Side chains at a minibinder interface

An arginine projects from a helix in the middle of this site, offering a binder both a positive charge and a long stem to lie against. The target is a VRR-NUC domain-containing protein, and its partner is an 85-residue minibinder. All structures here are computed, and every outcome is an assessment of the modelled interface rather than a measurement.

Target sequence: MASYAEIKAKLLQEGKKIRKRSSYDEHNLQAAEVRYIRGVHPDLEGVFFAVPNGGKRTSRQAAWLKEEGMKAGVSDMILLKSTSQYGFLCIENKTPKGRQEPEQKVFQHEVERHGGKYIIVRSIDEFMKAIDNYLNGEL

Starting binder: MVIRYKGKLDGVELVFTLEGGEKVFVEKKDDILKVDTPAEIVEIPAKPGVAFVFAFDIVVDGKLYSFLVSADEEDNLRIIIVRQR

Backbone model:
């Protein structure tokens, strides 16, 4: 005769798993962007990628990466799909309260003078609208 | 398949239908947005006036779906459900 504990364990095997989520706004926004491109614009997945400029580094590690060509201020994401108006799109993700840093402003200037488009997005809705507008030549 | 929803966070109660006819229920109870899918229940912290964005995946009947759930500081809720290829 099966015990109550054995019956309950069997039923829990068949039940739904509950997954709780914690908030990390910039990471979550960027992860949502990747999913959006993968699902809605799968033909762009191979030219849509992150530039991981963040993270804690010692002065020595930072100097080493700079010798390898790492540049401060580069946008979080790059889309290497050209349109009739721009050669590429650079996307900086910010929380609603986040501010563009001086190095990011320098990078924006360089992008714009080399025929690219630079944008800041603060929500997945802004990202989706920006991608559609960019691809349609309306950004 | 792309499902797009816009609305207010407070008092939200929603039903979406996936490609196979499966149902997804979304409701806010207290400061938690509960997304009840065929595969799992996802609970998202959803305090009024606090912006958030969450992304997660589920697999249902061999199909991969991504959920993009966000709200701004004015509690404008956005939900995107995308069938991945």
């Amino acid at each position: 005769m099966a015990s109550y504990a054995e019956i309950k364990a069997k039923l829990l095997q068949e039940g739904k798993k509950i997954r709780k989520r914690s908030s990390y706004d910039e990471h979550n926004l960027q992860a949502a962007e990747v999913r959006y491109i993968r699902g809605v614009h799968p033909d762009l997945e191979g030219v849509f990628f992150a530039v991981p400029n963040g993270g804690k580094r010692t002065s020595r590690q930072a100097a080493w990466l700079k010798e390898e060509g790492m540049k401060a201020g580069v946008s979080d994401m790059i889309l290497l799909k050209s349109t009739s108006q721009y050669g590429f799109l650079c996307i900086e993700n910010k929380t609603p309260k986040g501010r563009q840093e001086p190095e990011q402003k320098v990078f924006q200037h360089e992008v714009e003078r080399h025929g690219g488009k630079y944008i800041i997005v603060r929500s997945i809705d802004e990202f989706m609208k920006a991608i559609d507008n960019y691809l349609n030549g309306e950004l | 398949m792309v499902i797009r929803y816009k609305g207010k966070l407070d008092g939200v109660e929603l039903v979406f239908t996936l490609e196979g006819g499966e149902k997804v229920f979304v409701e806010k109870k207290d400061d938690i947005l509960k997304v009840d899918t065929p595969a799992e229940i996802v609970e998202i912290p959803a305090k009024p006036g606090v912006a958030f964005v969450f992304a997660f995946d589920i697999v249902v009947d061999g199909k991969l779906y991504s959920f993009l759930v966000s709200a701004d500081e004015e509690d404008n809720l956005r939900i995107i459900i995308v069938r991945q290829r």

That arginine, the target's Arg35, meets binder Ala55, Asp57 and Ser66. To one side, binder Ile41 and Glu43 pair backbones with the target strand from Lys17 to Arg21. Elsewhere, binder Leu68, Ile80 and Val82 cover a nonpolar patch including target Tyr36, Val40, Ile124 and Met128. Each variant is compared with the parent sequence, the best design so far.

The first variant, A55S with V82I, is predicted to be beneficial. Binder residue 55 gives up a backbone hydrogen bond to target Arg21, but its new hydroxyl bonds to Arg35 and the backbone of Ala32. Binder Ile82 covers target Gly39 and Val40 as valine did, and binder Arg78 now reaches target Met128. The hydroxyl is a plausible cause, though neither mutation is tested alone. Both are kept.

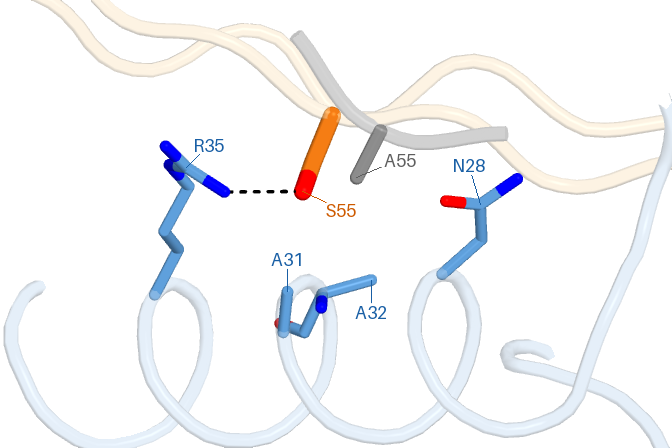
A55S beside target Ala32 and Arg35, with the old side chain gray, the new one orange and target residues blue. Throughout, dashed lines are the polar contacts of just the one model drawn; only those that persist from model to model count as bonds in the text.

With E40T and V53Y, predicted binding is much weaker. In the parent, binder Glu40 forms a salt bridge with target Arg19, and binder Val53 nestles against target Tyr24, Asn28 and Leu29. The variant cannot be placed reliably, so lost charge pairing and crowding by tyrosine are only possible explanations. The parent stands.

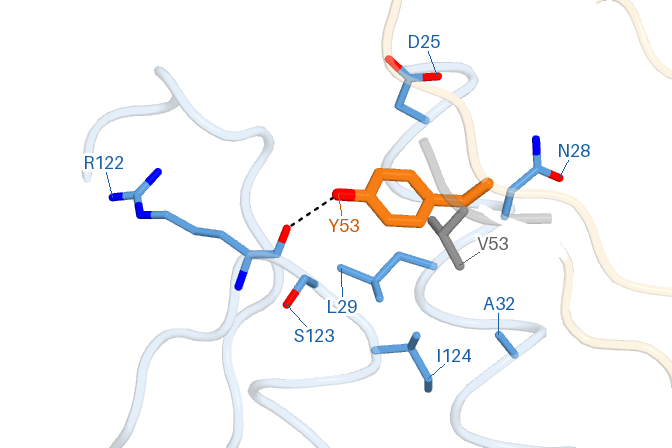
V53Y among target Asn28, Leu29 and Ile124.

Combining F56D and S66W is predicted to be strongly deleterious, and both are dropped. Binder Phe56 only grazed the target, while Ser66 lay against target Arg35. No dependable arrangement emerges. Tryptophan may crowd the arginine, or aspartate may unsettle the binder's sheet.

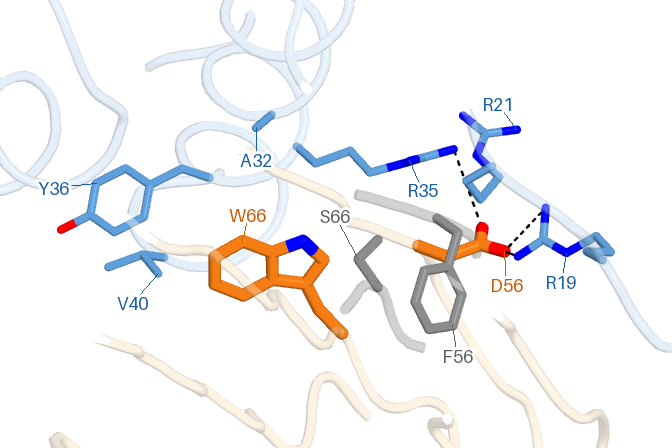
S66W and F56D with target Arg19, Arg21 and Arg35.

A39M with F52H is predicted to be neutral. Methionine in a binder loop brushes target Lys16, while histidine loses the phenylalanine's contact with target Tyr24. These contacts may be peripheral, or their effects may cancel. Neither mutation is retained.

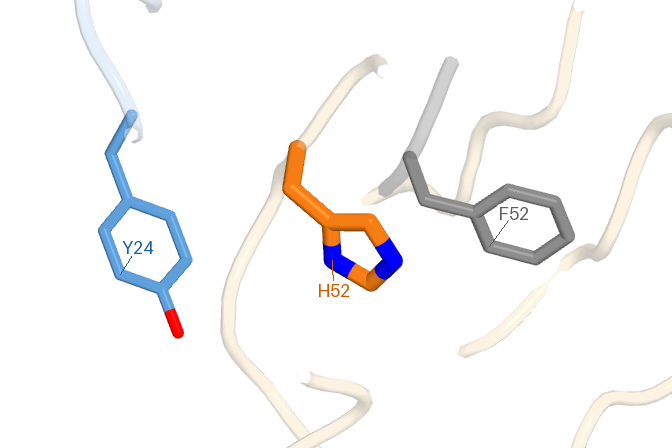
F52H near target Tyr24.

With I80M, the modelled interaction gets stronger. Isoleucine touched target Met128, and methionine keeps that contact while adding Tyr36, although binder Arg78 slips off Met128. A longer, flexible side chain seems to fit this nonpolar patch better. Met80 joins the parent sequence.

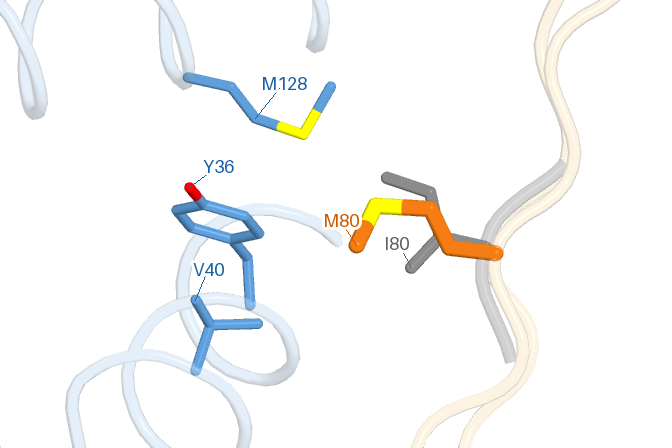
I80M with target Tyr36, Val40 and Met128.

I41W with Q84L is predicted to be deleterious. Tryptophan reaches target Lys8 and Leu12, but the backbone bond to Lys17 disappears. Leucine cannot replace the hydrogen bonds from binder Gln84 to the target backbone at Arg35 and Gly39. Added packing apparently fails to repay these losses, and the pair is set aside.

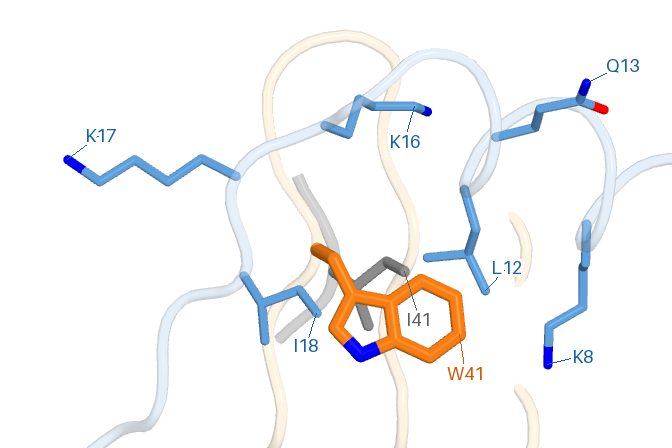
I41W with target Lys8, Leu12, Lys17 and Ile18.

The mutation L68I makes predicted binding stronger and is carried forward. Isoleucine keeps leucine's contacts with target Ala32, Tyr36 and Ile124 but no longer presses on Arg35. No new contact explains the gain, though branching close to the backbone generally suits a strand position like this one.

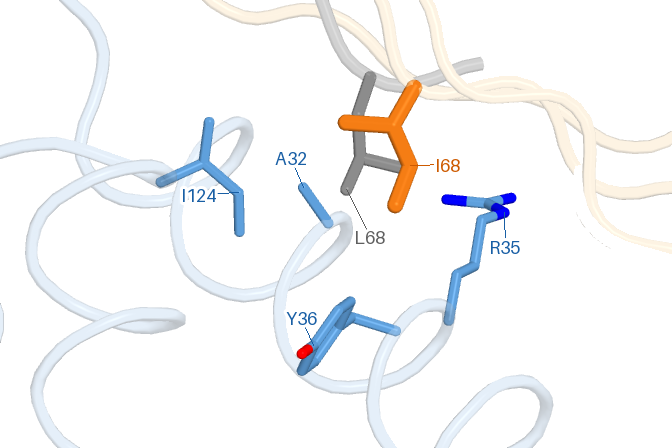
L68I facing target Ala32, Arg35, Tyr36 and Ile124.

With D57L, the modelled interaction gets much weaker. Aspartate formed a salt bridge with target Arg35, which leucine hardly reaches, and a new contact between binder Glu43 and target Lys20 does not compensate. This single change suggests that the charge pair is central, and Asp57 stays.

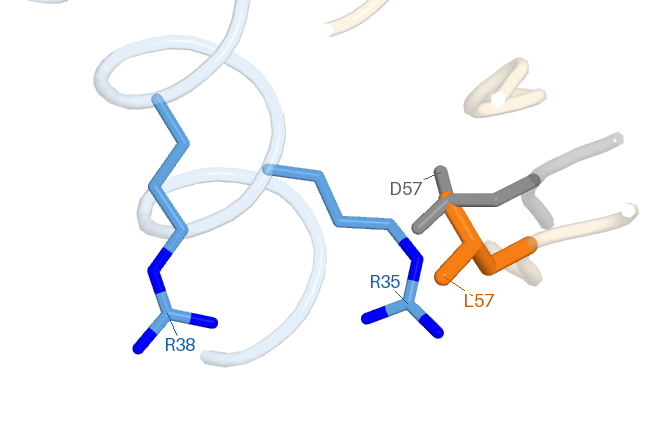
D57L beside target Arg35 and Arg38.

S66E is predicted to be strongly deleterious. Glutamate still touches target Arg35 and adds a salt bridge to Arg38. However, binder Asp57 loses its packing against Arg35, and binder Gln84 trades its bonds to the target backbone at Arg35 and Gly39 for bonding at Arg38. The new pair seems to disrupt a better arrangement, so serine remains.

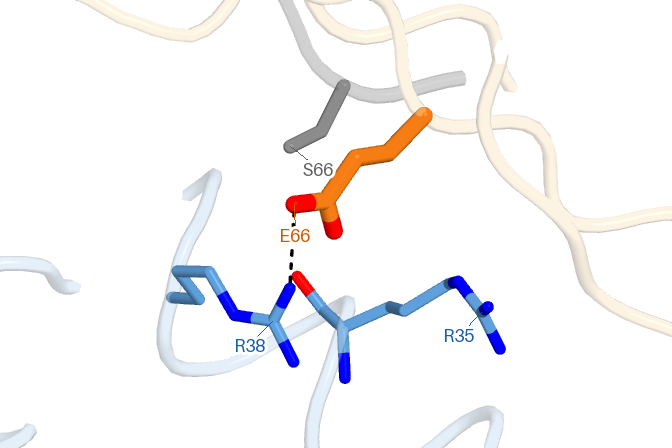
S66E beside target Arg35 and Arg38.

For S55K, predicted binding is far weaker, and the parent is unchanged. Serine sat against target Ala32 and hydrogen-bonded to Arg35. The variant's placement is too uncertain to read, but a long, positive side chain would plausibly crowd the helix and repel the arginine.

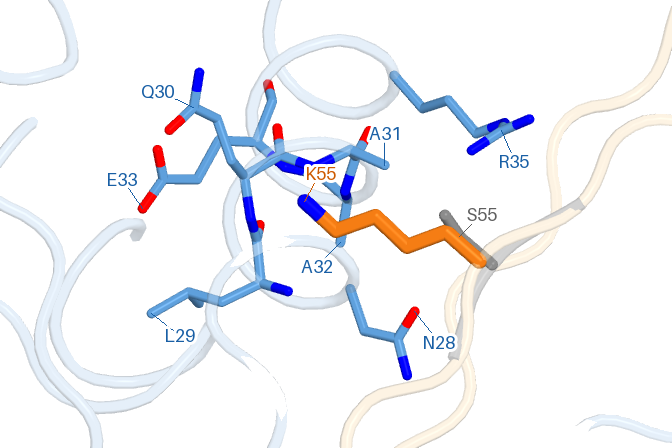
S55K laid onto the parent's pose, with target Ala31, Ala32 and Arg35.

F54L together with R78L is predicted to be beneficial. Binder Leu54 rests on target Arg21, whereas phenylalanine only skimmed Asn28. Binder residue 78 exchanges a salt bridge with target Asp125 for nonpolar contact with Met128. Binder Lys6 takes over that bridge, and binder Val2 and Ile82 pick up contact with target Val40. Fuller coverage of the nonpolar patch may be responsible, though the credit cannot be divided. Both enter the parent sequence.

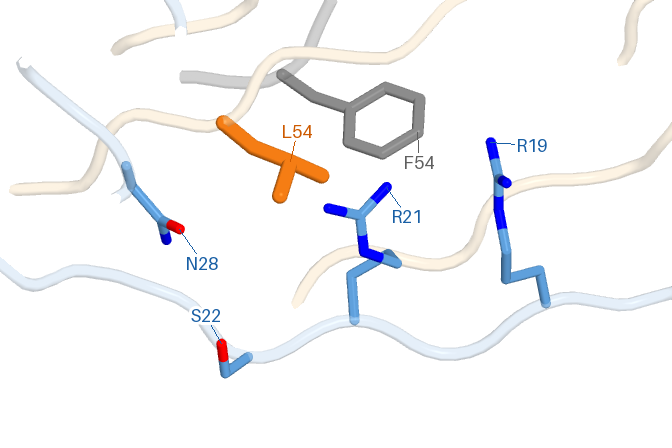
F54L with target Arg21, Ser22 and Asn28.

With E43N and I68P, the modelled interaction gets far weaker, and neither is kept. Binder Glu43 paired with the target strand, and Ile68 lay on target Ala32, Tyr36 and Ile124. There is no trustworthy structure to inspect, but proline is the likelier culprit, since it lacks the backbone hydrogen that sheet pairing needs.

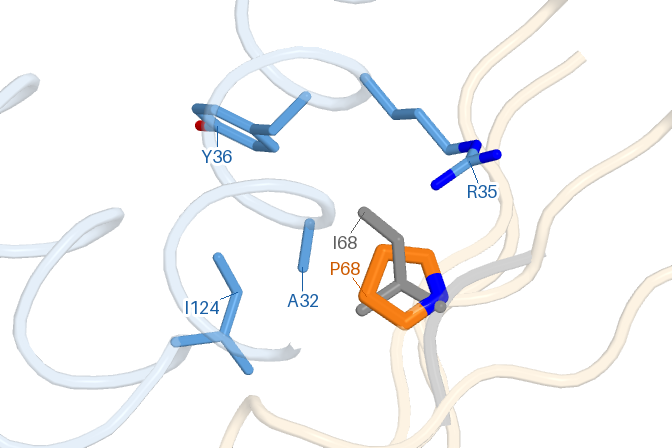
I68P laid onto the parent's pose, with target Ala32, Tyr36 and Ile124.

The variant carrying I41Q and E43V is predicted to be neutral. Both binder positions stop touching target Ile18, yet their backbone bonds to Lys17, Arg19 and Arg21 survive. This edge appears to depend mainly on its backbone. The parent stands.

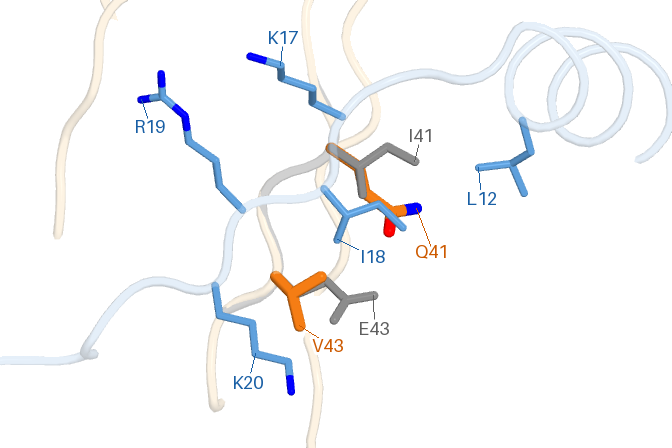
I41Q and E43V along target Lys17 to Lys20, with the old binder laid onto the new pose.

S55Q makes predicted binding weaker. Glutamine reaches target Ala31, and its backbone bonds to Arg21, but serine's hydrogen bonds to Ala32 and Arg35 are gone. Binder Asp57, Leu78 and Ile82 also lose packing, as though the longer side chain shifts the sheet. Serine is retained.

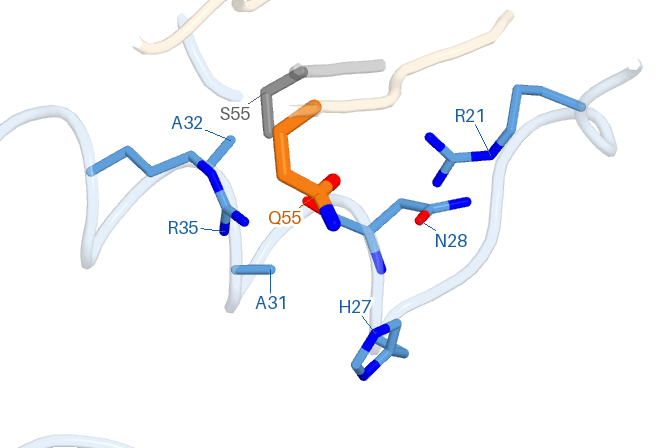
S55Q with target Arg21, Ala31, Ala32 and Arg35.

S55E is predicted to be deleterious and is not adopted. Glutamate gains a salt bridge to target Arg21, but serine's hydrogen bonds again vanish, along with binder Asp57's packing on target Arg35. Long side chains of positive, neutral and negative charge all fare worse here, which points to size as a constraint.

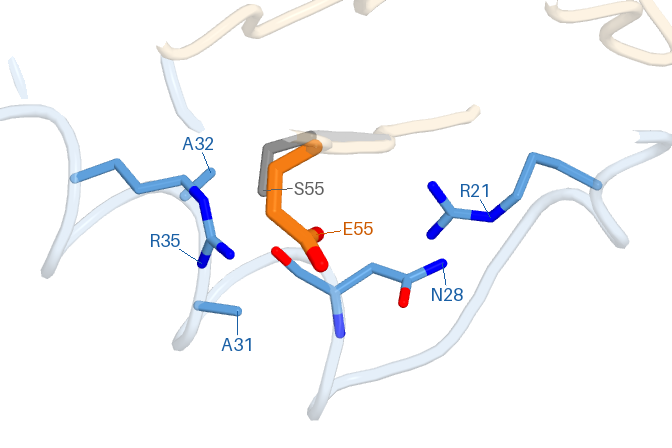
S55E with target Arg21, Ala32 and Arg35.

With I41E, predicted binding is essentially unchanged. Glutamate loses isoleucine's contact with target Lys16 but keeps Ile18 and the backbone bonds to Lys17 and Arg19. The position again seems tolerant while strand pairing holds. The parent keeps isoleucine.

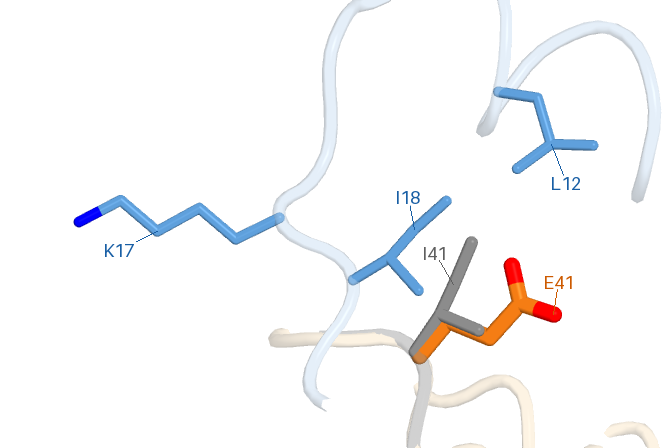
I41E near target Leu12, Lys17 and Ile18, with the old binder laid onto the new pose.

The best design overall carries F54L, A55S, L68I, R78L, I80M and V82I. Its predicted binding is much stronger than that of the starting binder, and its interface is modelled with confidence.

Final binder: MVIRYKGKLDGVELVFTLEGGEKVFVEKKDDILKVDTPAEIVEIPAKPGVAFVLSFDIVVDGKLYSFIVSADEEDNLLIMIIRQR

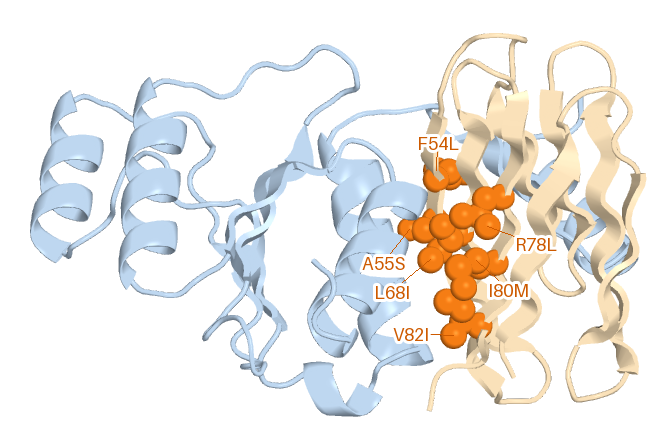
The final complex, with the target pale blue, the binder pale orange and side chains that differ from the start as orange spheres.

Around target Arg35, the predictions favor a binder with aspartate at 57 for the salt bridge and small serines at 55 and 66, probably helped by Gln84 bonding to the helix backbone. Over target Tyr36, Ile124 and Met128, they favor fitted nonpolar side chains, with isoleucine at 68 and methionine at 80. Binder Leu54, Leu78 and Ile82 are supported only as members of pairs. Along the target strand, binder positions 41 and 43 accept varied side chains provided their backbone bonds persist.

The predictions disfavor long side chains at binder positions 55 and 66, even those that add a salt bridge, and a nonpolar replacement for Asp57. On the less certain evidence of paired mutations, it is also best to avoid bulky rings at 41 and 53 and proline within the sheet.